Researcher: The target is Co-chaperone DjlA N-terminal domain-containing protein.

Target sequence: MLNSEKIGNEFYQNLGKLFYAVAMADNNVRPIEIKRLRKYVRQHWLDIDEVEDEFHTDAAYQIEIVFDWLNGEEKYSEEYFKEFKEFYKEHPEKFTEPIKKLVVETAESIAKSFAGKNRSEMLAIFKLKQLFNH

Starting minibinder: DLEGDLKEYQKELREAVKALKNTNDAAKLQAAYDAVDKIAKKIKKIIKELKGSKDPEERKLRREFVYLYQEHVFFAQLFERKREKLADDDDDQ

Predicted structure:
């Protein structure tokens, strides 16, 4: 039972890795970044599967669950952007243009910095956009 | 009572996660996985029973059980990964 759901959850788990990599790009995950992620998951990601299986909508919680686990266990996260990139390359059919747009918007929401600090988070978003465009 | 079940299952998951972090004993890890899997099945049944409820408190509890279910799914996968890694390491010895 849980093993078949494991296959269905992989998409959202890899999004959790990506968003952690974005938030951790400057070696500091801020409470506001966690709050922005949770808001986006609950307002936007939980709704994307309305046309599909209700079960997939519930699996979108995996985004924040994976993020929270990595944040509690890891000091840095460069490997997790690479893992997302590998998943994307193996499963490009899962990333429709609306999905790519939502991924980028979520990453941008997390990475909002207005203080003129290190722009590592913006570079991570640039790399993400470059990945989606080739 | 469902709220009591929620708190109990949350507590049991926290105890299972401690095993994930603190032991490499295959039997203890298997026992923790089995407990997580068993409770996940109970939670899934509760989620289905609460589907479509118009009671605001039941709708809120359903969302909390959904989140907890997804936590059980995630940690069950971590248990499996750790068990597989430990089995491979033993074969290499």
């Amino acid at each position: 039972m849980l093993n078949s759901e494991k296959i269905g959850n992989e998409f959202y788990q890899n999004l959790g890795k990506l968003f952690y990599a974005v938030a951790m790009a400057d070696n500091n995950v801020r409470p506001i970044e966690i709050k922005r992620l949770r808001k986006y998951v609950r307002q936007h990601w939980l709704d994307i599967d309305e046309v599909e299986d209700e079960f997939h909508t519930d699996a979108a919680y995996q985004i924040e669950i994976v993020f929270d686990w990595l944040n509690g266990e890891e000091k840095y996260s460069e490997e997790y952007f690479k893992e997302f990139k590998e998943f994307y390359k193996e499963h490009p059919e899962k990333f429709t243009e609306p999905i790519k747009k939502l991924v980028v918007e979520t990453a941008e929401s997390i990475a909002k910095s207005f203080a003129g600090k290190n722009r590592s988070e913006m570079l991570a978003i640039f790399k993400l956009k470059q990945l989606f465009n080739h | 009572d469902l709220e009591g079940d929620l708190k109990e299952y949350q507590k049991e998951l926290r105890e299972a996660v401690k095993a994930l972090k603190n032991t490499n004993d295959a039997a203890k890890l298997q026992a923790a996985y089995d407990a997580v899997d068993k409770i996940a099945k109970k939670i899934k049944k509760i989620i289905k029973e609460l589907k479509g409820s118009k009671d605001p408190e039941e709708r809120k509890l359903r969302r909390e059980f959904v989140y907890l279910y997804q936590e059980h799914v995630f940690f069950a996968q971590l248990f499996e990964r750790k068990r597989e890694k430990l089995a491979d390491d033993d074969d290499d010895q």

Every structure and binding outcome here is computed rather than measured.

What do binder mutations Arg63 to Asn and Glu71 to Asn do?

Modeller: They are predicted to be tolerated, leaving the starting design as the incumbent. Position 63 makes no lasting contact either way. Asn71 rests against target Ile65 as Glu did, suggesting that this contact needs no charge.

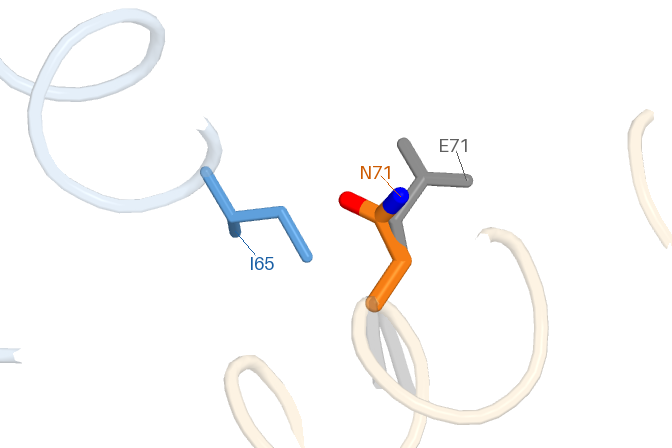
Glu71 to Asn beside target Ile65, with the old side chain gray, the new one orange and target residues blue. Each close-up shows one of several predicted models, with close polar atoms joined by dashes; the text goes by what most predictions agree on, which may be fewer bonds.

Researcher: Gln70 to Ile, Glu71 to Ala and Phe75 to Leu?

Modeller: This mutant is predicted to destabilize the complex severely and cannot be placed reliably. Gln70 hydrogen-bonded to target Gln62, which an Ile side chain cannot do, though any of the mutations could contribute.

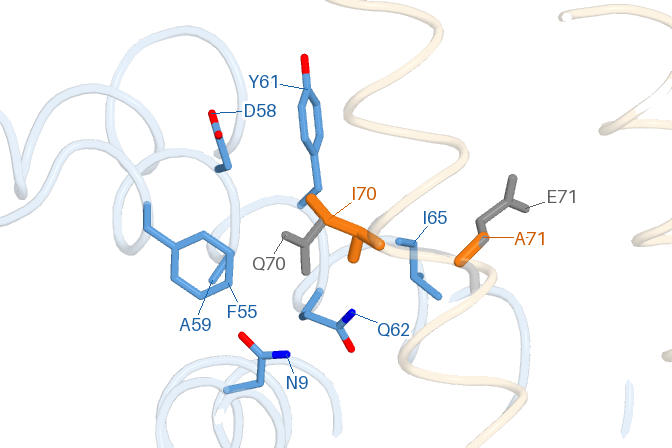
Gln70 to Ile and Glu71 to Ala, overlaid on the incumbent's pose near target Tyr61, Gln62 and Ile65.

Researcher: Ala40 to Gln, Val66 to His and Val73 to Ile?

Modeller: Predicted stability hardly changes, so the incumbent stays. His66 trades Val's contact with target Tyr61 for one with Glu54, and hydrogen-bonds to Asp58. Position 40 remains off the interface and 73 only grazes it.

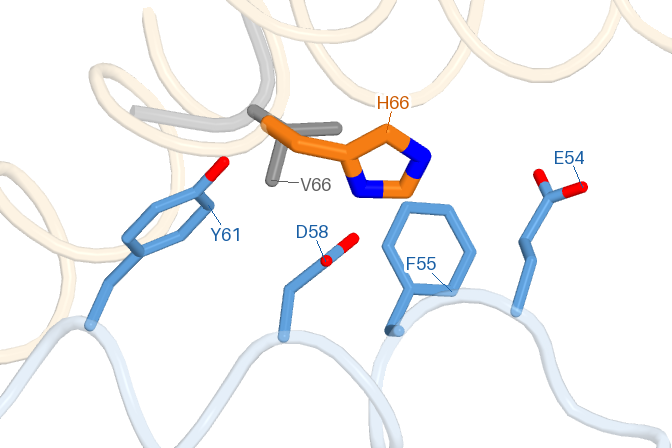
Val66 to His near target Glu54, Asp58 and Tyr61.

Researcher: Tyr69 to Lys and Phe75 to Asp?

Modeller: The pair is predicted to be very damaging, with no dependable binding arrangement. Binder Tyr69 hydrogen-bonded to target Glu5, and Phe75 lay against target Trp69. A carboxylate beside that large ring is plausibly unfavorable.

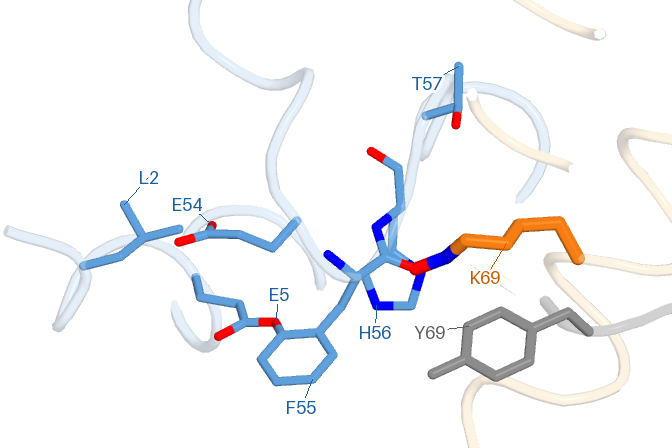
Tyr69 to Lys near target Glu5 and Thr57.

Researcher: Leu20 to Ile, Lys41 to Trp and Lys51 to Ala?

Modeller: These are predicted to be tolerated, without displacing the incumbent. Ile20 meets target Trp69 more fully than Leu did, to no evident benefit. Position 41 makes no stable contact, and 51 still just brushes target Glu54.

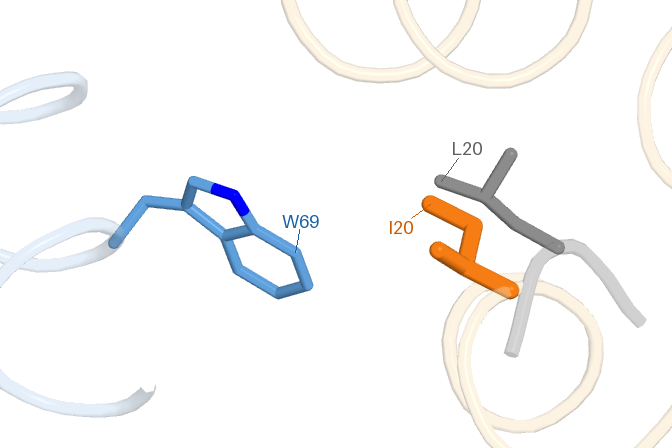
Leu20 to Ile beside target Trp69.

Researcher: Lys21 to Phe, Val66 to Ile and Gln70 to Lys?

Modeller: Strong destabilization is predicted, and the binder's placement becomes uncertain. Phe cannot keep Lys21's salt bridge to target Glu73, and Lys70 lacks Gln's amide for pairing with target Gln62. Either loss might matter.

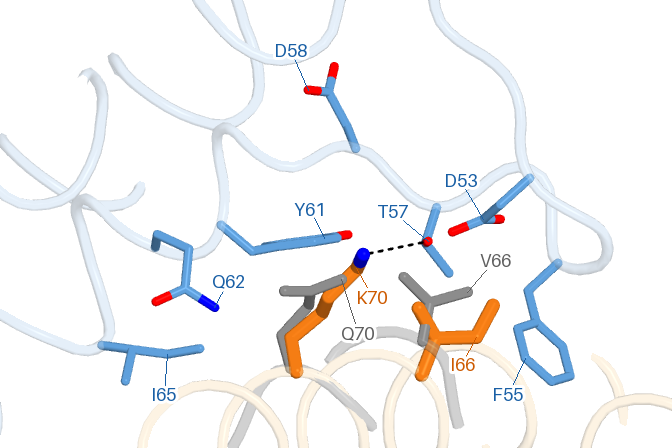
Gln70 to Lys and Val66 to Ile near target Asp58, Tyr61 and Gln62.

Researcher: Lys51 to Met, Phe75 to Leu and Arg81 to Lys?

Modeller: The predicted effect is neutral, and the incumbent stands. Met51 settles against target Glu54, Leu75 loses target Trp69, and Lys81 drops a faint contact with target Gln13. Phe75's ring seems dispensable, at least in this combination.

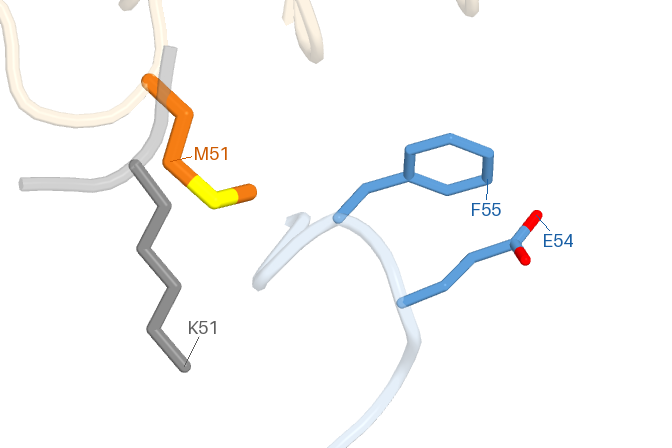
Lys51 to Met near target Glu54 and Phe55.

Researcher: Leu20 to Lys and Val66 to Lys?

Modeller: Together they are predicted to stabilize the complex, and this mutant becomes the incumbent. Lys20 gives up a marginal contact with target Trp69. Where Val merely touched target Asp58 and Tyr61, Lys66 on helix 3 forms a salt bridge with Asp58 and hydrogen-bonds to the backbone of target His56. A long, positive side chain suits this acidic loop, making Lys66 the likelier cause.

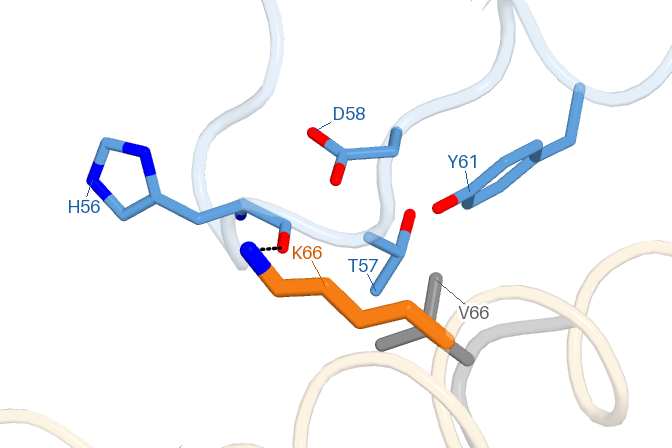
Val66 to Lys near target His56, Thr57 and Asp58.

Researcher: Gln70 to Tyr, Glu71 to Tyr and Phe74 to Trp?

Modeller: They are predicted to be highly damaging. Tyr70 bonds to target Phe55's backbone but forfeits Gln's hydrogen bonds to target Thr57 and Gln62. Trp74 leaves target Ile65 and reaches Gln13 and Lys17, while Tyr71 keeps Ile65. Binder Lys66 also loses target His56, so the larger rings may shift the fit.

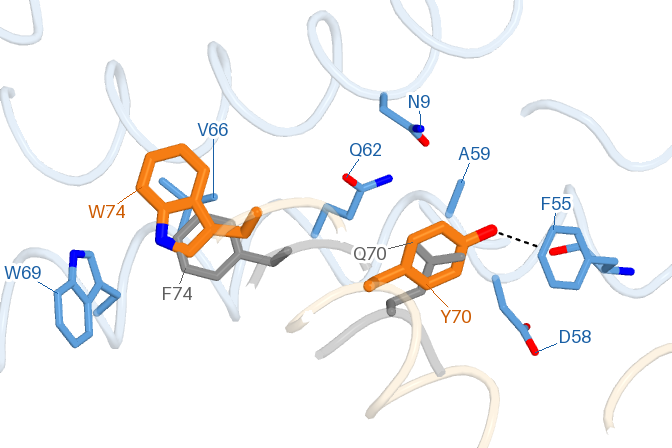
Gln70 to Tyr and Phe74 to Trp near target Phe55, Gln62 and Trp69.

Researcher: Arg63 to Lys, Gln70 to Arg and Phe74 to Tyr?

Modeller: The complex is predicted to be greatly destabilized. Arg70 gains a salt bridge to target Asp58 but loses Gln's hydrogen bonds. Tyr74 loses target Ile65 and Trp69, perhaps because its hydroxyl suits that nonpolar patch poorly. Lys63 makes no lasting contact.

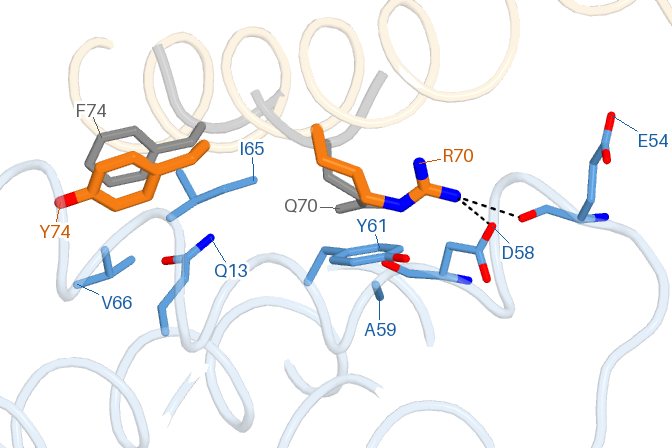
Gln70 to Arg and Phe74 to Tyr near target Asp58, Ile65 and Val66.

Researcher: Lys66 to Ala, Tyr67 to Ala and Leu78 to Ala?

Modeller: Severe damage is predicted, with no trustworthy placement. Alanine is too short to replace Lys66's bonds to the loop, Tyr67's cover of target Tyr61, Glu64 and Ile65, or Leu78's contact with target Trp69. Their separate costs are unknown.

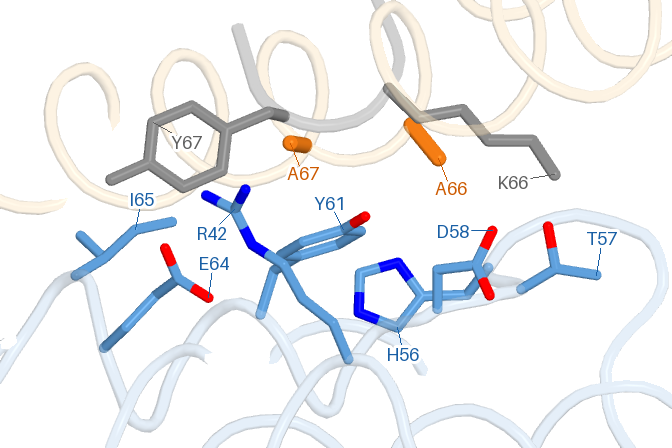
Lys66 to Ala and Tyr67 to Ala near target Asp58, Tyr61 and Ile65.

Researcher: Lys51 to Tyr, Tyr67 to Gln and Gln70 to Asn?

Modeller: This combination is predicted to be advantageous and takes over as the incumbent. Asn70, a shorter amide, keeps hydrogen bonds to target Gln62 and the Thr57 backbone, and adds the Asp58 backbone. Tyr51 lies against target Asp53 and Glu54, while Gln67 retains only target Tyr61. Binder Arg62 and Lys66 gain salt bridges to target Glu52. A closer fit to the loop may explain the gain, but no mutation can be credited alone.

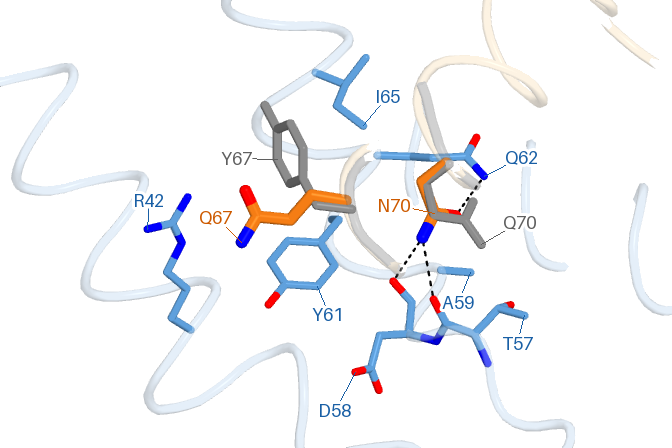
Gln70 to Asn and Tyr67 to Gln near target Thr57, Asp58, Tyr61 and Gln62.

Researcher: Asn70 to Tyr and Phe74 to Trp?

Modeller: They are predicted to destabilize the complex sharply. Tyr70 touches the target but makes none of Asn's hydrogen bonds, and Trp74 exchanges target Ile65 for Lys17. Binder Arg81 also ends up near that lysine, where like charges may repel.

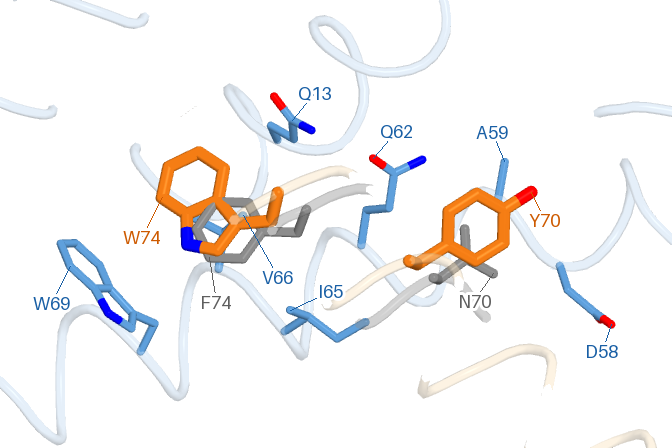
Asn70 to Tyr and Phe74 to Trp near target Gln62, Ile65 and Trp69.

Researcher: Val17 to Ile, Gln67 to Tyr and Asn70 to Tyr?

Modeller: This mutant is predicted to be damaging. Ile17 keeps target Trp69, and Tyr67 regains target Glu64 and Ile65. However, Tyr70 swaps Asn's hydrogen bonds for one to target Phe55's backbone, and the salt bridges to target Glu52 disappear.

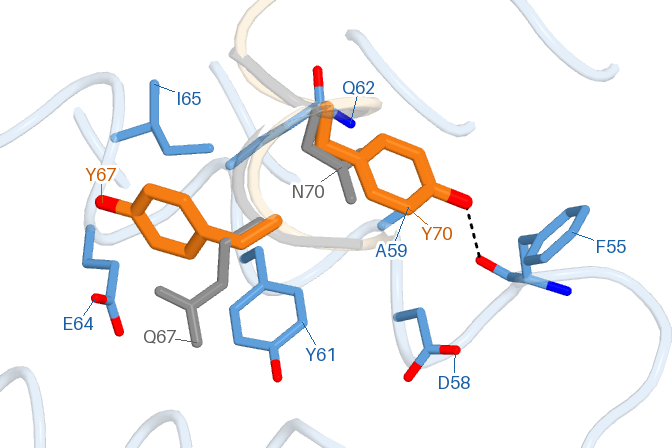
Asn70 to Tyr and Gln67 to Tyr near target Phe55, Tyr61 and Gln62.

Researcher: Lys21 to Met, Ile47 to Lys and Tyr69 to Asn?

Modeller: A large loss of stability is predicted. Met21 still touches target Trp69 but has no charge to pair with Glu73. Asn69 loses Tyr's contacts with target Glu5 and Thr57, probably for lack of reach, and Lys47 finds no partner.

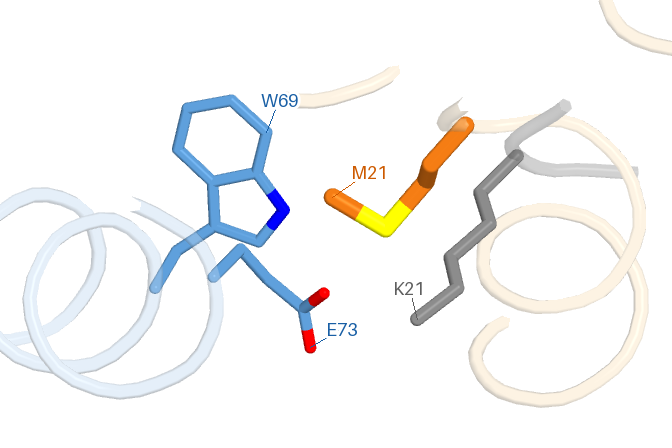
Lys21 to Met beside target Trp69 and Glu73.

Researcher: Lys21 to Val, Lys48 to Asn and Lys66 to Ser?

Modeller: The set is predicted to destabilize the complex. Ser66 hydrogen-bonds to target Asp58, but the salt bridges to it and Glu52 are gone, as is Lys21's to target Glu73. Asn48 loses target Glu54 and only skims Phe55. Removing positive charge from opposite an acidic surface is the likely cost.

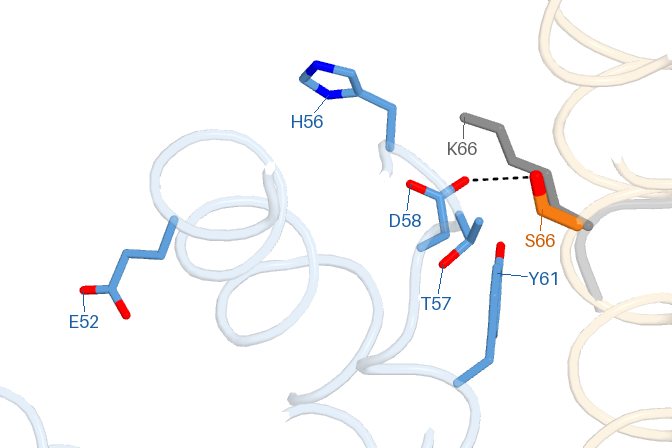
Lys66 to Ser near target Glu52, His56 and Asp58.

Researcher: Lys44 to Gln, Phe74 to Gln and Arg81 to Gly?

Modeller: These are predicted to be severely damaging, leaving the binding geometry unresolved. Lys44 and Arg81 were peripheral, whereas Phe74 sat among target Gln13, Ile65, Val66 and Trp69. Losing that ring is the main suspect, though Gly81 could also loosen the helix.

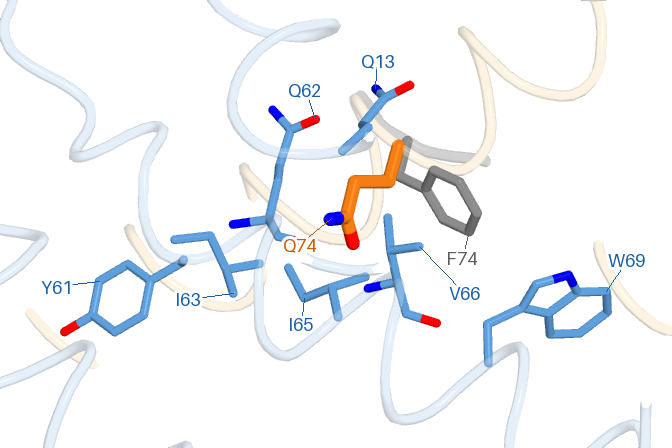
Phe74 to Gln, overlaid on the incumbent's pose near target Ile65, Val66 and Trp69.

Researcher: Ala26 to Ile and Asn70 to Tyr?

Modeller: The pair is predicted to destabilize the complex heavily. Position 26 is off the interface, which points to Tyr70. It again trades Asn's hydrogen bonds for target Phe55's backbone, while binder Tyr51 loses the loop and Lys66 loses target Glu52.

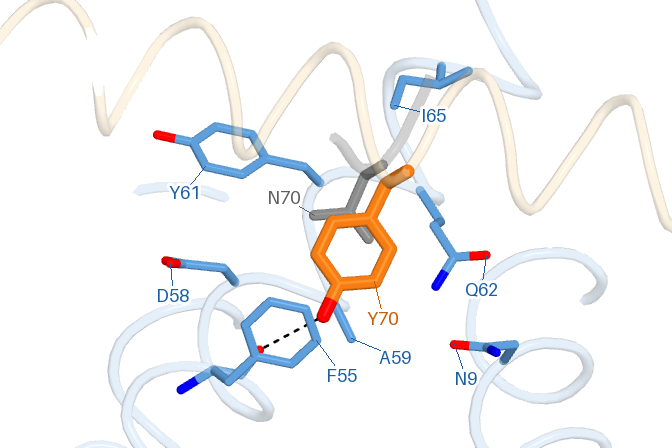
Asn70 to Tyr near target Phe55, Asp58 and Gln62.

Researcher: Which design comes out best, and what does this target want?

Modeller: The best predicted design carries Leu20 to Lys, Lys51 to Tyr, Val66 to Lys, Tyr67 to Gln and Gln70 to Asn.

Final sequence: DLEGDLKEYQKELREAVKAKKNTNDAAKLQAAYDAVDKIAKKIKKIIKELYGSKDPEERKLRREFKQLYNEHVFFAQLFERKREKLADDDDDQ

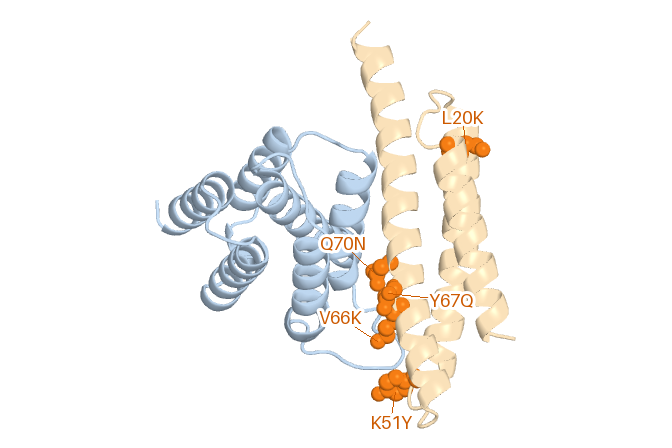
The final complex, with the target pale blue, the binder pale orange and side chains differing from the start as orange spheres.

Modeller: The predictions favor a binder whose helix 3 spans an acidic loop and a nonpolar patch. For the loop, they favor an amide at binder position 70, bonding to the backbone and to target Gln62, with positive Arg62 and Lys66 facing target Glu52 and Asp58. For the patch, they favor Phe74 against target Ile65, Val66 and Trp69, flanked by nonpolar Val17 and Leu78. At the edges, binder Lys21 pairs with target Glu73 and binder Tyr69 with target Glu5.

Although the mutations always came in groups, the predictions argue against bulky, charged or nonpolar residues at 70, against Trp, Tyr or Gln at 74, and against removing Lys21, Lys66 or Tyr69.